Biochemist: Which surface of the target does this nanobody cover? The target is the SCP2 sterol-binding domain-containing protein from a Myxococcales bacterium.

Its sequence is: MPDASTSFTRDIPERIAKNPARASLIGATFVFRITGEGGGTWTVALKDNAGVVPGEAEDADCTLTMTHDAWREISDHPGRAMHHFTSGVVQVTGNAMLAIKLPAIIG

The starting nanobody is: QVQLVESGGGLVRTGGSLRLSCAASGSDFEILLAKWYRQAPGLQREWIATIFINGFTEYASSVEGRFTGSRENEETVYLYLNNLEPEDTAVYYCEVTDLKTDESYWGQGTQVTVSS

The two are predicted to dock like this:
């Protein structure tokens, strides 16, 4: 069961590295705010220079906010990610259409 | 130029099954969303299913439990129609949204006719 730190420092960077062309096709920057104990804030760039860094980028196209427990559930059951977006478990600001694209890389 | 082709319609008896196909073609195309609609003569077009890029699918209550959507690959989705009833008779349409451009495209439709 991956925690947020492992997800953003190892798992997501590995998924980006496996499919850099798809990351470039999305062409957007995402901020993840994972609240609660063990959480944090990371920026996921899905662009030509794709990668993950700690902190919040000022120019993010989309910001996703959720609890650490919600992150773990989505990570364990990626097929249900869209349900969590529509139910308000994941709060999305910015261009919400971009959040729909995230499962192409991290789902 | 993106071309969208629906297929798989036909005439079936009540209780029968069909598989509809929606295939998009074109350079760099990948389906972000696919939506299935149907339209019976004289009625408004009705949304029936949405298939997301990760394969998750939502259904209208009128078809939930009988219809199943699935993603075959980056350019093709299916809609399985089971336990068909005469009220399912309609032209079925696919609308797809391109991952790269966010633009949407419609097919010409495929006729489904369910006989008693």
């Amino acid at each position: 069961m991956p925690d947020a730190s492992t997800s953003f420092t190892r798992d997501i960077p590995e998924r980006i590295a496996k499919n850099p062309a798809r990351a470039s096709l999305i062409g957007a920057t995402f901020v993840f705010r994972i609240t609660g104990e063990g959480g944090g804030t990371w920026t996921v760039a899905l662009k030509d220079n794709a990668g993950v860094v700690p902190g919040e980028a000022e120019d993010a196209d989309c910001t996703l906010t959720m609890t650490h427990d919600a992150w773990r559930e989505i990570s364990d059951h990626p097929g249900r990610a869209m349900h969590h977006f529509t139910s308000g478990v994941v709060q999305v600001t910015g261009n919400a259409m971009l959040a729909i694209k995230l499962p192409a890389i991290i789902g | 130029q993106v071309q969208l082709v629906e297929s798989g319609g036909g005439l079936v008896r009540t209780g029968g099954s069909l598989r509809l196909s929606c295939a998009a073609s074109g350079s760099d195309f990948e389906i972000l969303l696919a939506k299935w609609y149907r339209q019976a003569p004289g009625l408004q077009r009705e949304w029936i299913a949405t298939i997301f890029i990760n394969g998750f699918t939502e259904y209208a209550s009128s078809v939930e439990g009988r219809f199943t959507g699935s993603r075959e690959n980056e350019e093709t989705v299916y809609l399985y129609l089971n336990n068909l009833e005469p009220e399912d008779t309609a032209v079925y349409y696919c609308e797809v949204t391109d991952l790269k451009t966010d633009e949407s495209y419609w097919g010409q439709g495929t006729q489904v006719t369910v006989s008693s």

Structural biologist: It covers a largely helical patch. The target offers nonpolar side chains at L25, M82, I100, P103 and A104, positive charges at R22 and K101, and a loop at P78 and G79. Numbering runs sequentially along each chain, with no antibody scheme. Every structure and every effect on binding here is computed, not measured.

Biochemist: What does the nanobody set against that?

Structural biologist: In CDR1, E30 forms a salt bridge with the target's R22, and L32 rests against I100 and K101. CDR2 brings F52, I53, N54 and F56 to the area around G79, M82 and P103. In CDR3, L99 and K100 meet the target's L25, while L99 and D102 engage its K101.

Biochemist: Every mutation is in the nanobody, and each mutant is compared with the current lead, initially the starting design. What does I53L+N54S do?

Structural biologist: It ranks about the same, so the lead stays. In CDR2, L53 keeps isoleucine's contacts with the target's P103 and A104 and adds K101. The shorter S54 still touches P103 but lacks asparagine's hydrogen bond to the P78 backbone. Either both changes matter little or they offset each other.

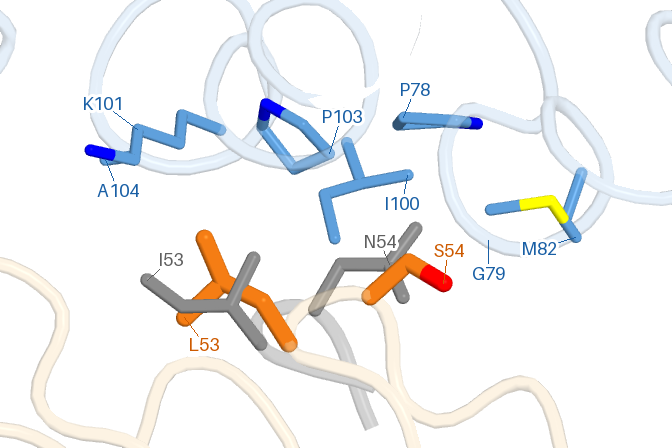
I53L+N54S near the target's P78, K101, P103 and A104, with old side chains gray, new ones orange and target residues blue. Only one of the repeated predictions is pictured each time, with dashes for its possible hydrogen bonds; the text follows the consensus of the predictions, so the two can differ.

Biochemist: What about L32K?

Structural biologist: That is a large predicted loss. Leucine lies against the target's I100 and K101, whereas the lysine mutant cannot be placed reliably. A positive charge beside K101, replacing a nonpolar contact, is a plausible cause.

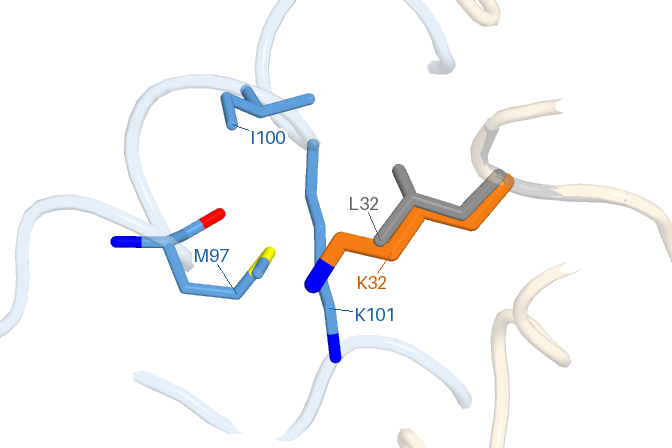
L32K laid onto the earlier design's pose, with the target's M97, I100 and K101.

Biochemist: And D102Y?

Structural biologist: Predicted affinity falls sharply, and no dependable complex emerges. The CDR3 aspartate forms a salt bridge with the target's K101, which neutral tyrosine cannot replace. The lost charge probably matters, though the ring's bulk may contribute.

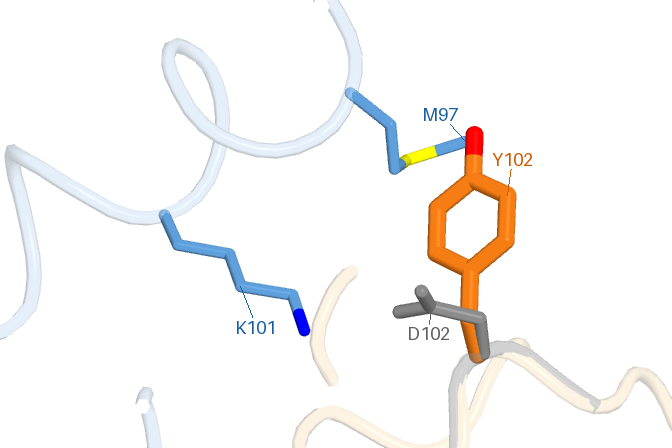
D102Y laid onto the earlier design's pose, beside the target's M97 and K101.

Biochemist: How does L32W fare?

Structural biologist: It is a far poorer predicted binder, with no settled position on the target. Tryptophan is hydrophobic but much larger than leucine, so I infer that the space beside the target's I100 and K101 limits size as well as charge.

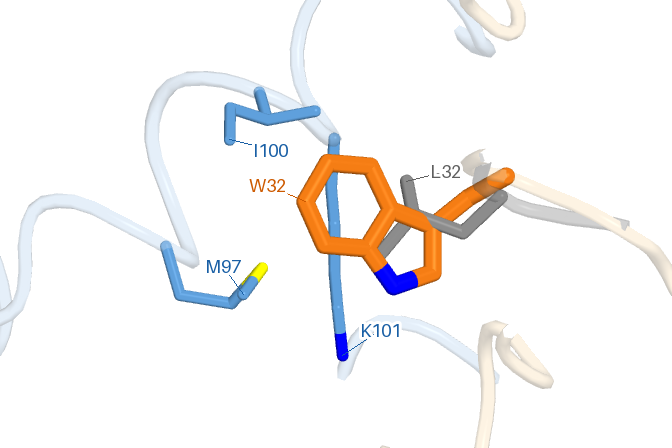
L32W laid onto the earlier design's pose, with the target's M97, I100 and K101.

Biochemist: What happens with D28F+N54Y?

Structural biologist: The pair ranks far worse, and its binding mode is uncertain. D28 in CDR1 has no consistent target contact, while N54 touches the target's P103 and hydrogen bonds to the P78 backbone. Tyrosine might crowd that spot, but neither mutation can be blamed separately.

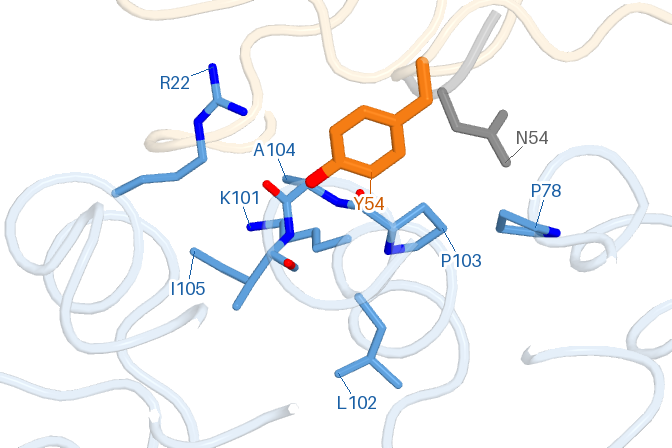
N54Y laid onto the earlier design's pose, near target residues including P78, P103 and A104.

Biochemist: And I53L by itself?

Structural biologist: Predicted affinity is essentially unchanged. Leucine again adds the target's K101 to P103 and A104, and the nanobody's F56 picks up H83, without benefit. Since I53L is neutral with or without N54S, the hydrogen bond from N54 looks dispensable.

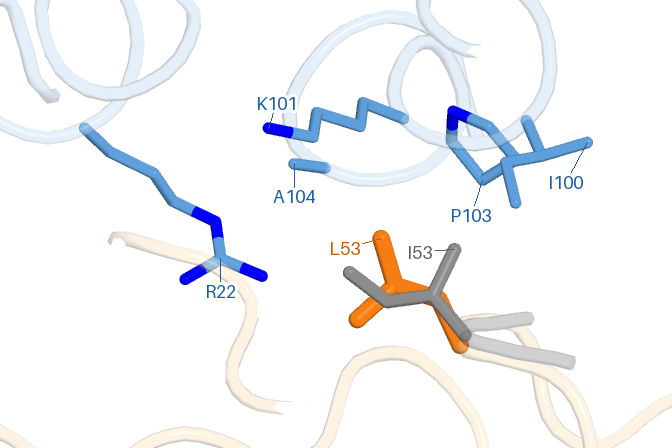
I53L among the target's R22, I100, K101, P103 and A104.

Biochemist: What does F52Y give?

Structural biologist: Neither a predicted gain nor a loss. Both rings sit against the target's M82, as suits an aromatic beside methionine, and the added hydroxyl finds no evident partner. The starting design remains the lead.

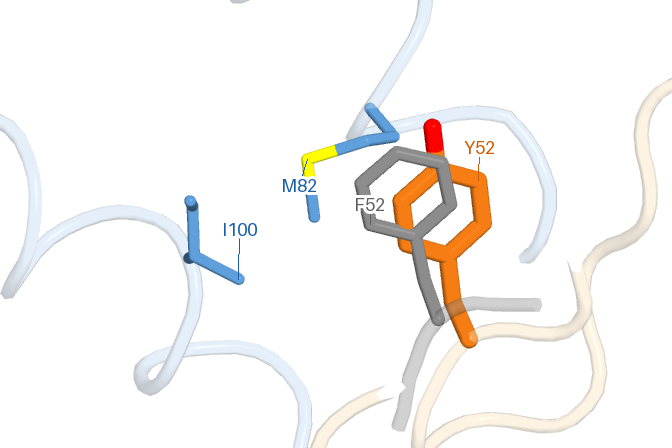
F52Y beside the target's M82 and I100.

Biochemist: And F29Y?

Structural biologist: It is a better predicted binder and becomes the current lead. Neither ring at this CDR1 position contacts the target consistently, but the nanobody's L99 now reaches the target's I26. The effect may be indirect, through loop shape, and the contacts leave that open.

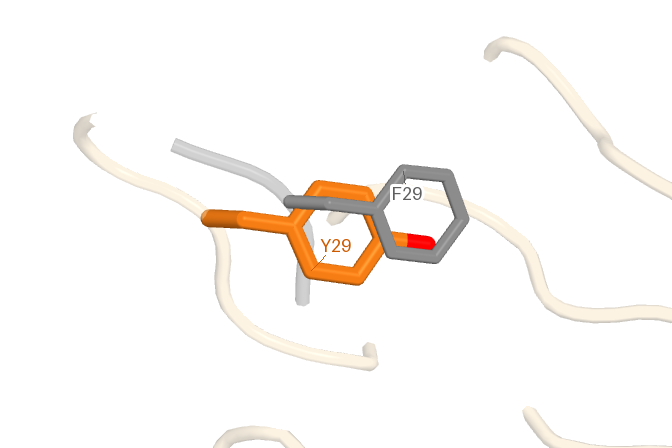
F29Y, with no target residue close enough to be drawn.

Biochemist: With Y29 in place, what does L99V do?

Structural biologist: It brings a large predicted loss. Leucine in CDR3 touches the target's L25, I26 and K101, and its backbone hydrogen bonds to K101. The valine mutant has no reliable placement. Being a carbon shorter, valine may fail to reach across this nonpolar patch.

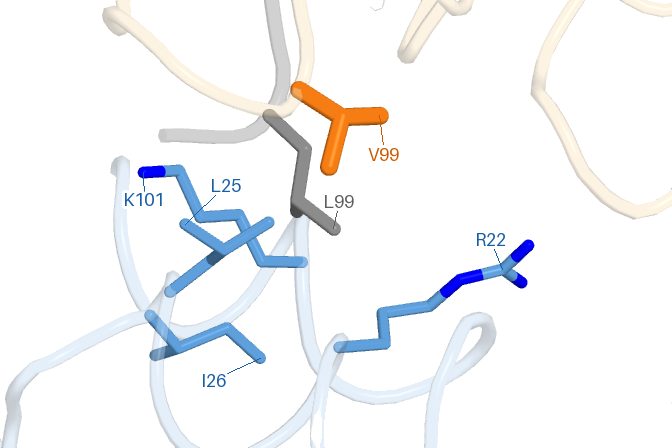
L99V with the target's R22, L25, I26 and K101.

Biochemist: And L99I?

Structural biologist: That ranks level with the lead and is set aside. Isoleucine keeps the target's L25 and K101 and the backbone hydrogen bond, but loses I26. An unfavorable approach of framework R71 to the target's R22 also disappears. Isoleucine branches at the same carbon as valine, so valine's problem is more likely size than branching.

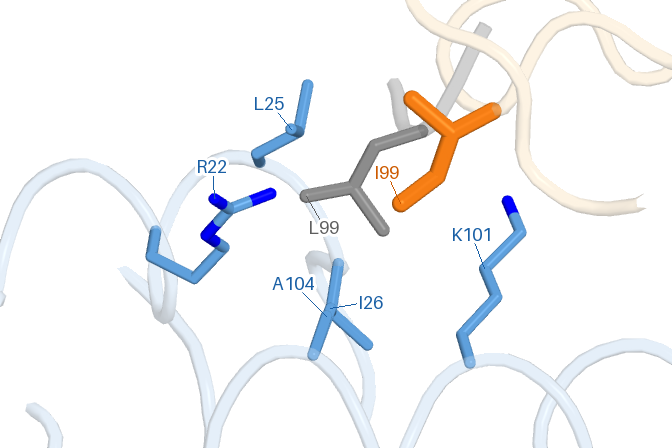
L99I with the target's R22, L25, I26, K101 and A104.

Biochemist: What about D28I?

Structural biologist: Predicted affinity rises, and the current lead now carries D28I+F29Y. Aspartate only grazes the target's L25 in the previous lead, and isoleucine has no lasting contact. However, neighboring Y29 now settles against L25, while L99 loses I26. Removing the charge may let CDR1 lie closer to that nonpolar surface.

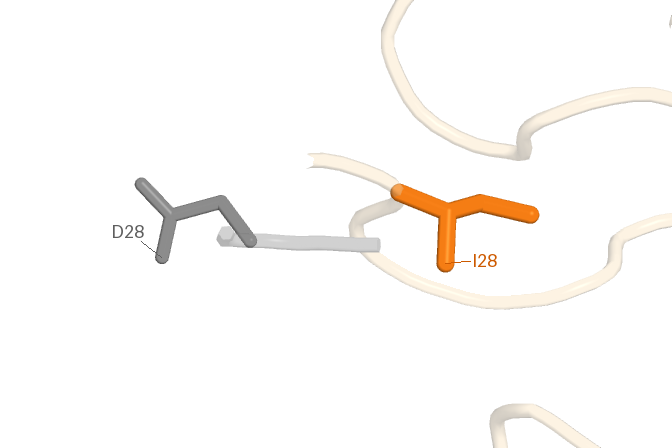
D28I with the old binder laid onto the new pose and no target residue close enough to be drawn.

Biochemist: How does L33F compare?

Structural biologist: It ranks about the same and is not kept. At this CDR1 position, phenylalanine only brushes the target's I100, as leucine does. Elsewhere L99 regains the target's I26, but L32 loses I100 and I53 loses P103, which looks like an even trade.

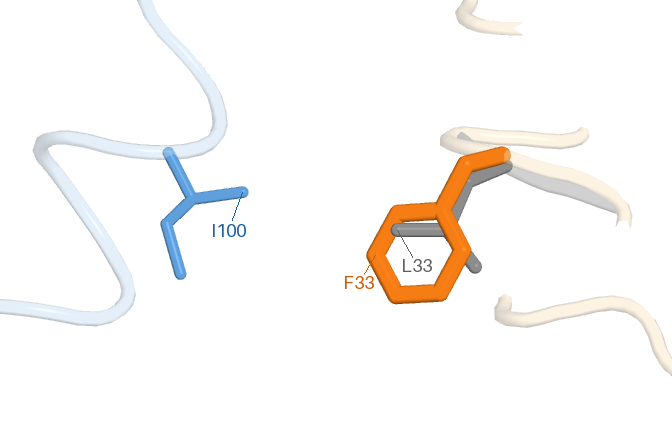
L33F beside the target's I100.

Biochemist: And L33F+L99I together?

Structural biologist: This is a predicted gain, and both join the current lead. F33 now sits properly against the target's I100, and I99 covers L25, I26 and K101 with its backbone hydrogen bond intact. L32 again gives up I100, and I53 gives up P103. Each mutation is neutral separately, although L99I's result comes from an earlier lead, so the two shapes seem to fit best in combination.

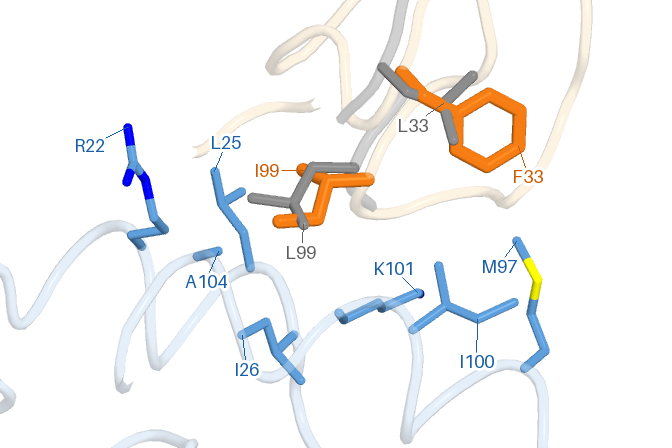
L33F+L99I with target residues including L25, I26, I100 and K101.

Biochemist: What does F52W+T97V do?

Structural biologist: The ranking holds steady, so the lead stands. W52 gives up phenylalanine's contact with the target's M82 and only skims I100, while L32 recovers I100. Position 97 in CDR3 has no consistent contact as threonine or valine. The M82 contact may be replaceable, though the pair obscures individual effects.

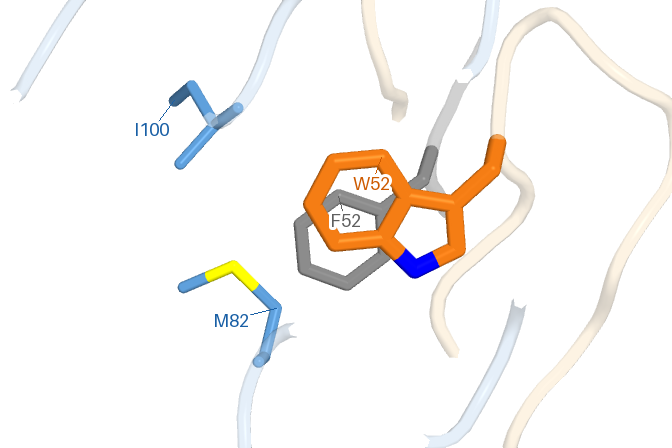
F52W near the target's M82 and I100.

Biochemist: And F33E?

Structural biologist: It is a poorer predicted binder. The ring's contact with the target's I100 goes, and glutamate finds no stable partner. Although the target has positive charges, this particular spot appears to prefer a nonpolar side chain.

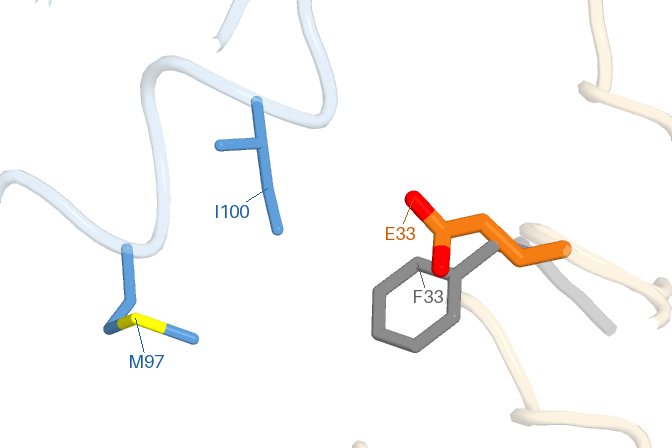
F33E near the target's M97 and I100.

Biochemist: What about L32Q?

Structural biologist: Predicted affinity falls steeply. Glutamine touches the target's K101 just as leucine does, so the contacts alone do not explain it. Taken with lysine and tryptophan, it suggests that position 32 needs both nonpolar character and moderate size.

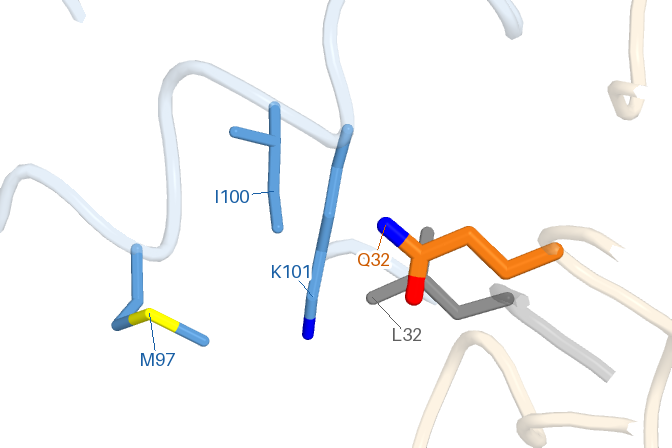
L32Q with the target's M97, I100 and K101.

Biochemist: And F33L+I53L?

Structural biologist: It ranks far worse. L33 only grazes the target's I100, which L32 picks up. Position 53 trades the target's R22 for K101 and P103 while keeping A104, and I99 loses both L25 and I26. This fits the idea that F33 supports the fit of I99. I53L is harmless in the starting design, but its share here cannot be separated.

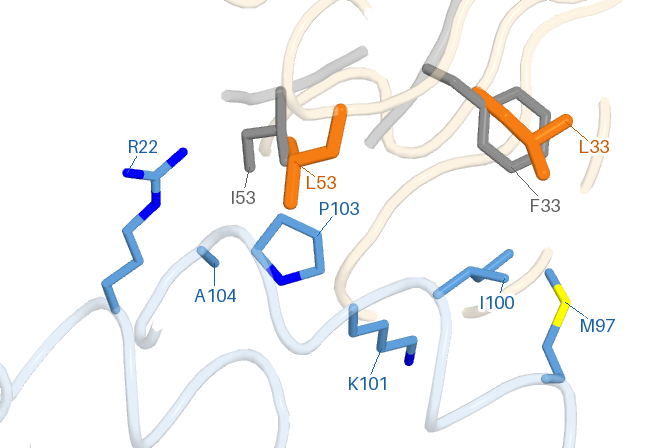
F33L+I53L with target residues including R22, I100, K101, P103 and A104.

Biochemist: Which design comes out best overall?

Structural biologist: The one carrying D28I+F29Y+L33F+L99I. It ranks far better than the start, although its predicted interface is only moderately confident.

Its sequence is: QVQLVESGGGLVRTGGSLRLSCAASGSIYEILFAKWYRQAPGLQREWIATIFINGFTEYASSVEGRFTGSRENEETVYLYLNNLEPEDTAVYYCEVTDIKTDESYWGQGTQVTVSS

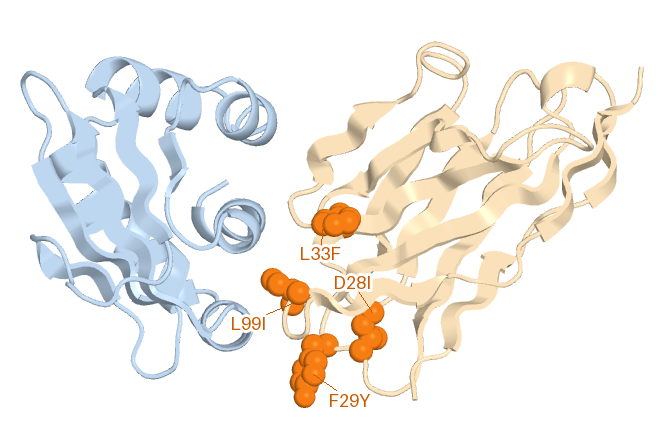
The whole final complex, with the target pale blue, the binder pale orange and side chains that differ from the start as orange spheres.

Biochemist: So what does this target want from a binder?

Structural biologist: The predictions favor nonpolar cover for the target's L25, I26, I100 and K101, flanked by acidic partners for its positive charges. On the nanobody, that means leucine at 32 and phenylalanine at 33 paired with isoleucine at 99, whose backbone hydrogen bonds to K101. Y29 and K100 add contact with the target's L25, and isoleucine is preferred to aspartate at 28, probably indirectly. D102 pairs with the target's K101 and E30 with R22, though E30's importance is untested and R71 still sits unfavorably near R22.

CDR2 appears more tolerant, accepting several aromatics at 52 and, in the starting design, leucine at 53 with or without serine at 54. The predictions argue against charged, polar or oversized side chains at 32, an acid at 33, a residue as short as valine at 99 and tyrosine in place of the acid at 102. They also disfavor the combinations D28F+N54Y and F33L+I53L.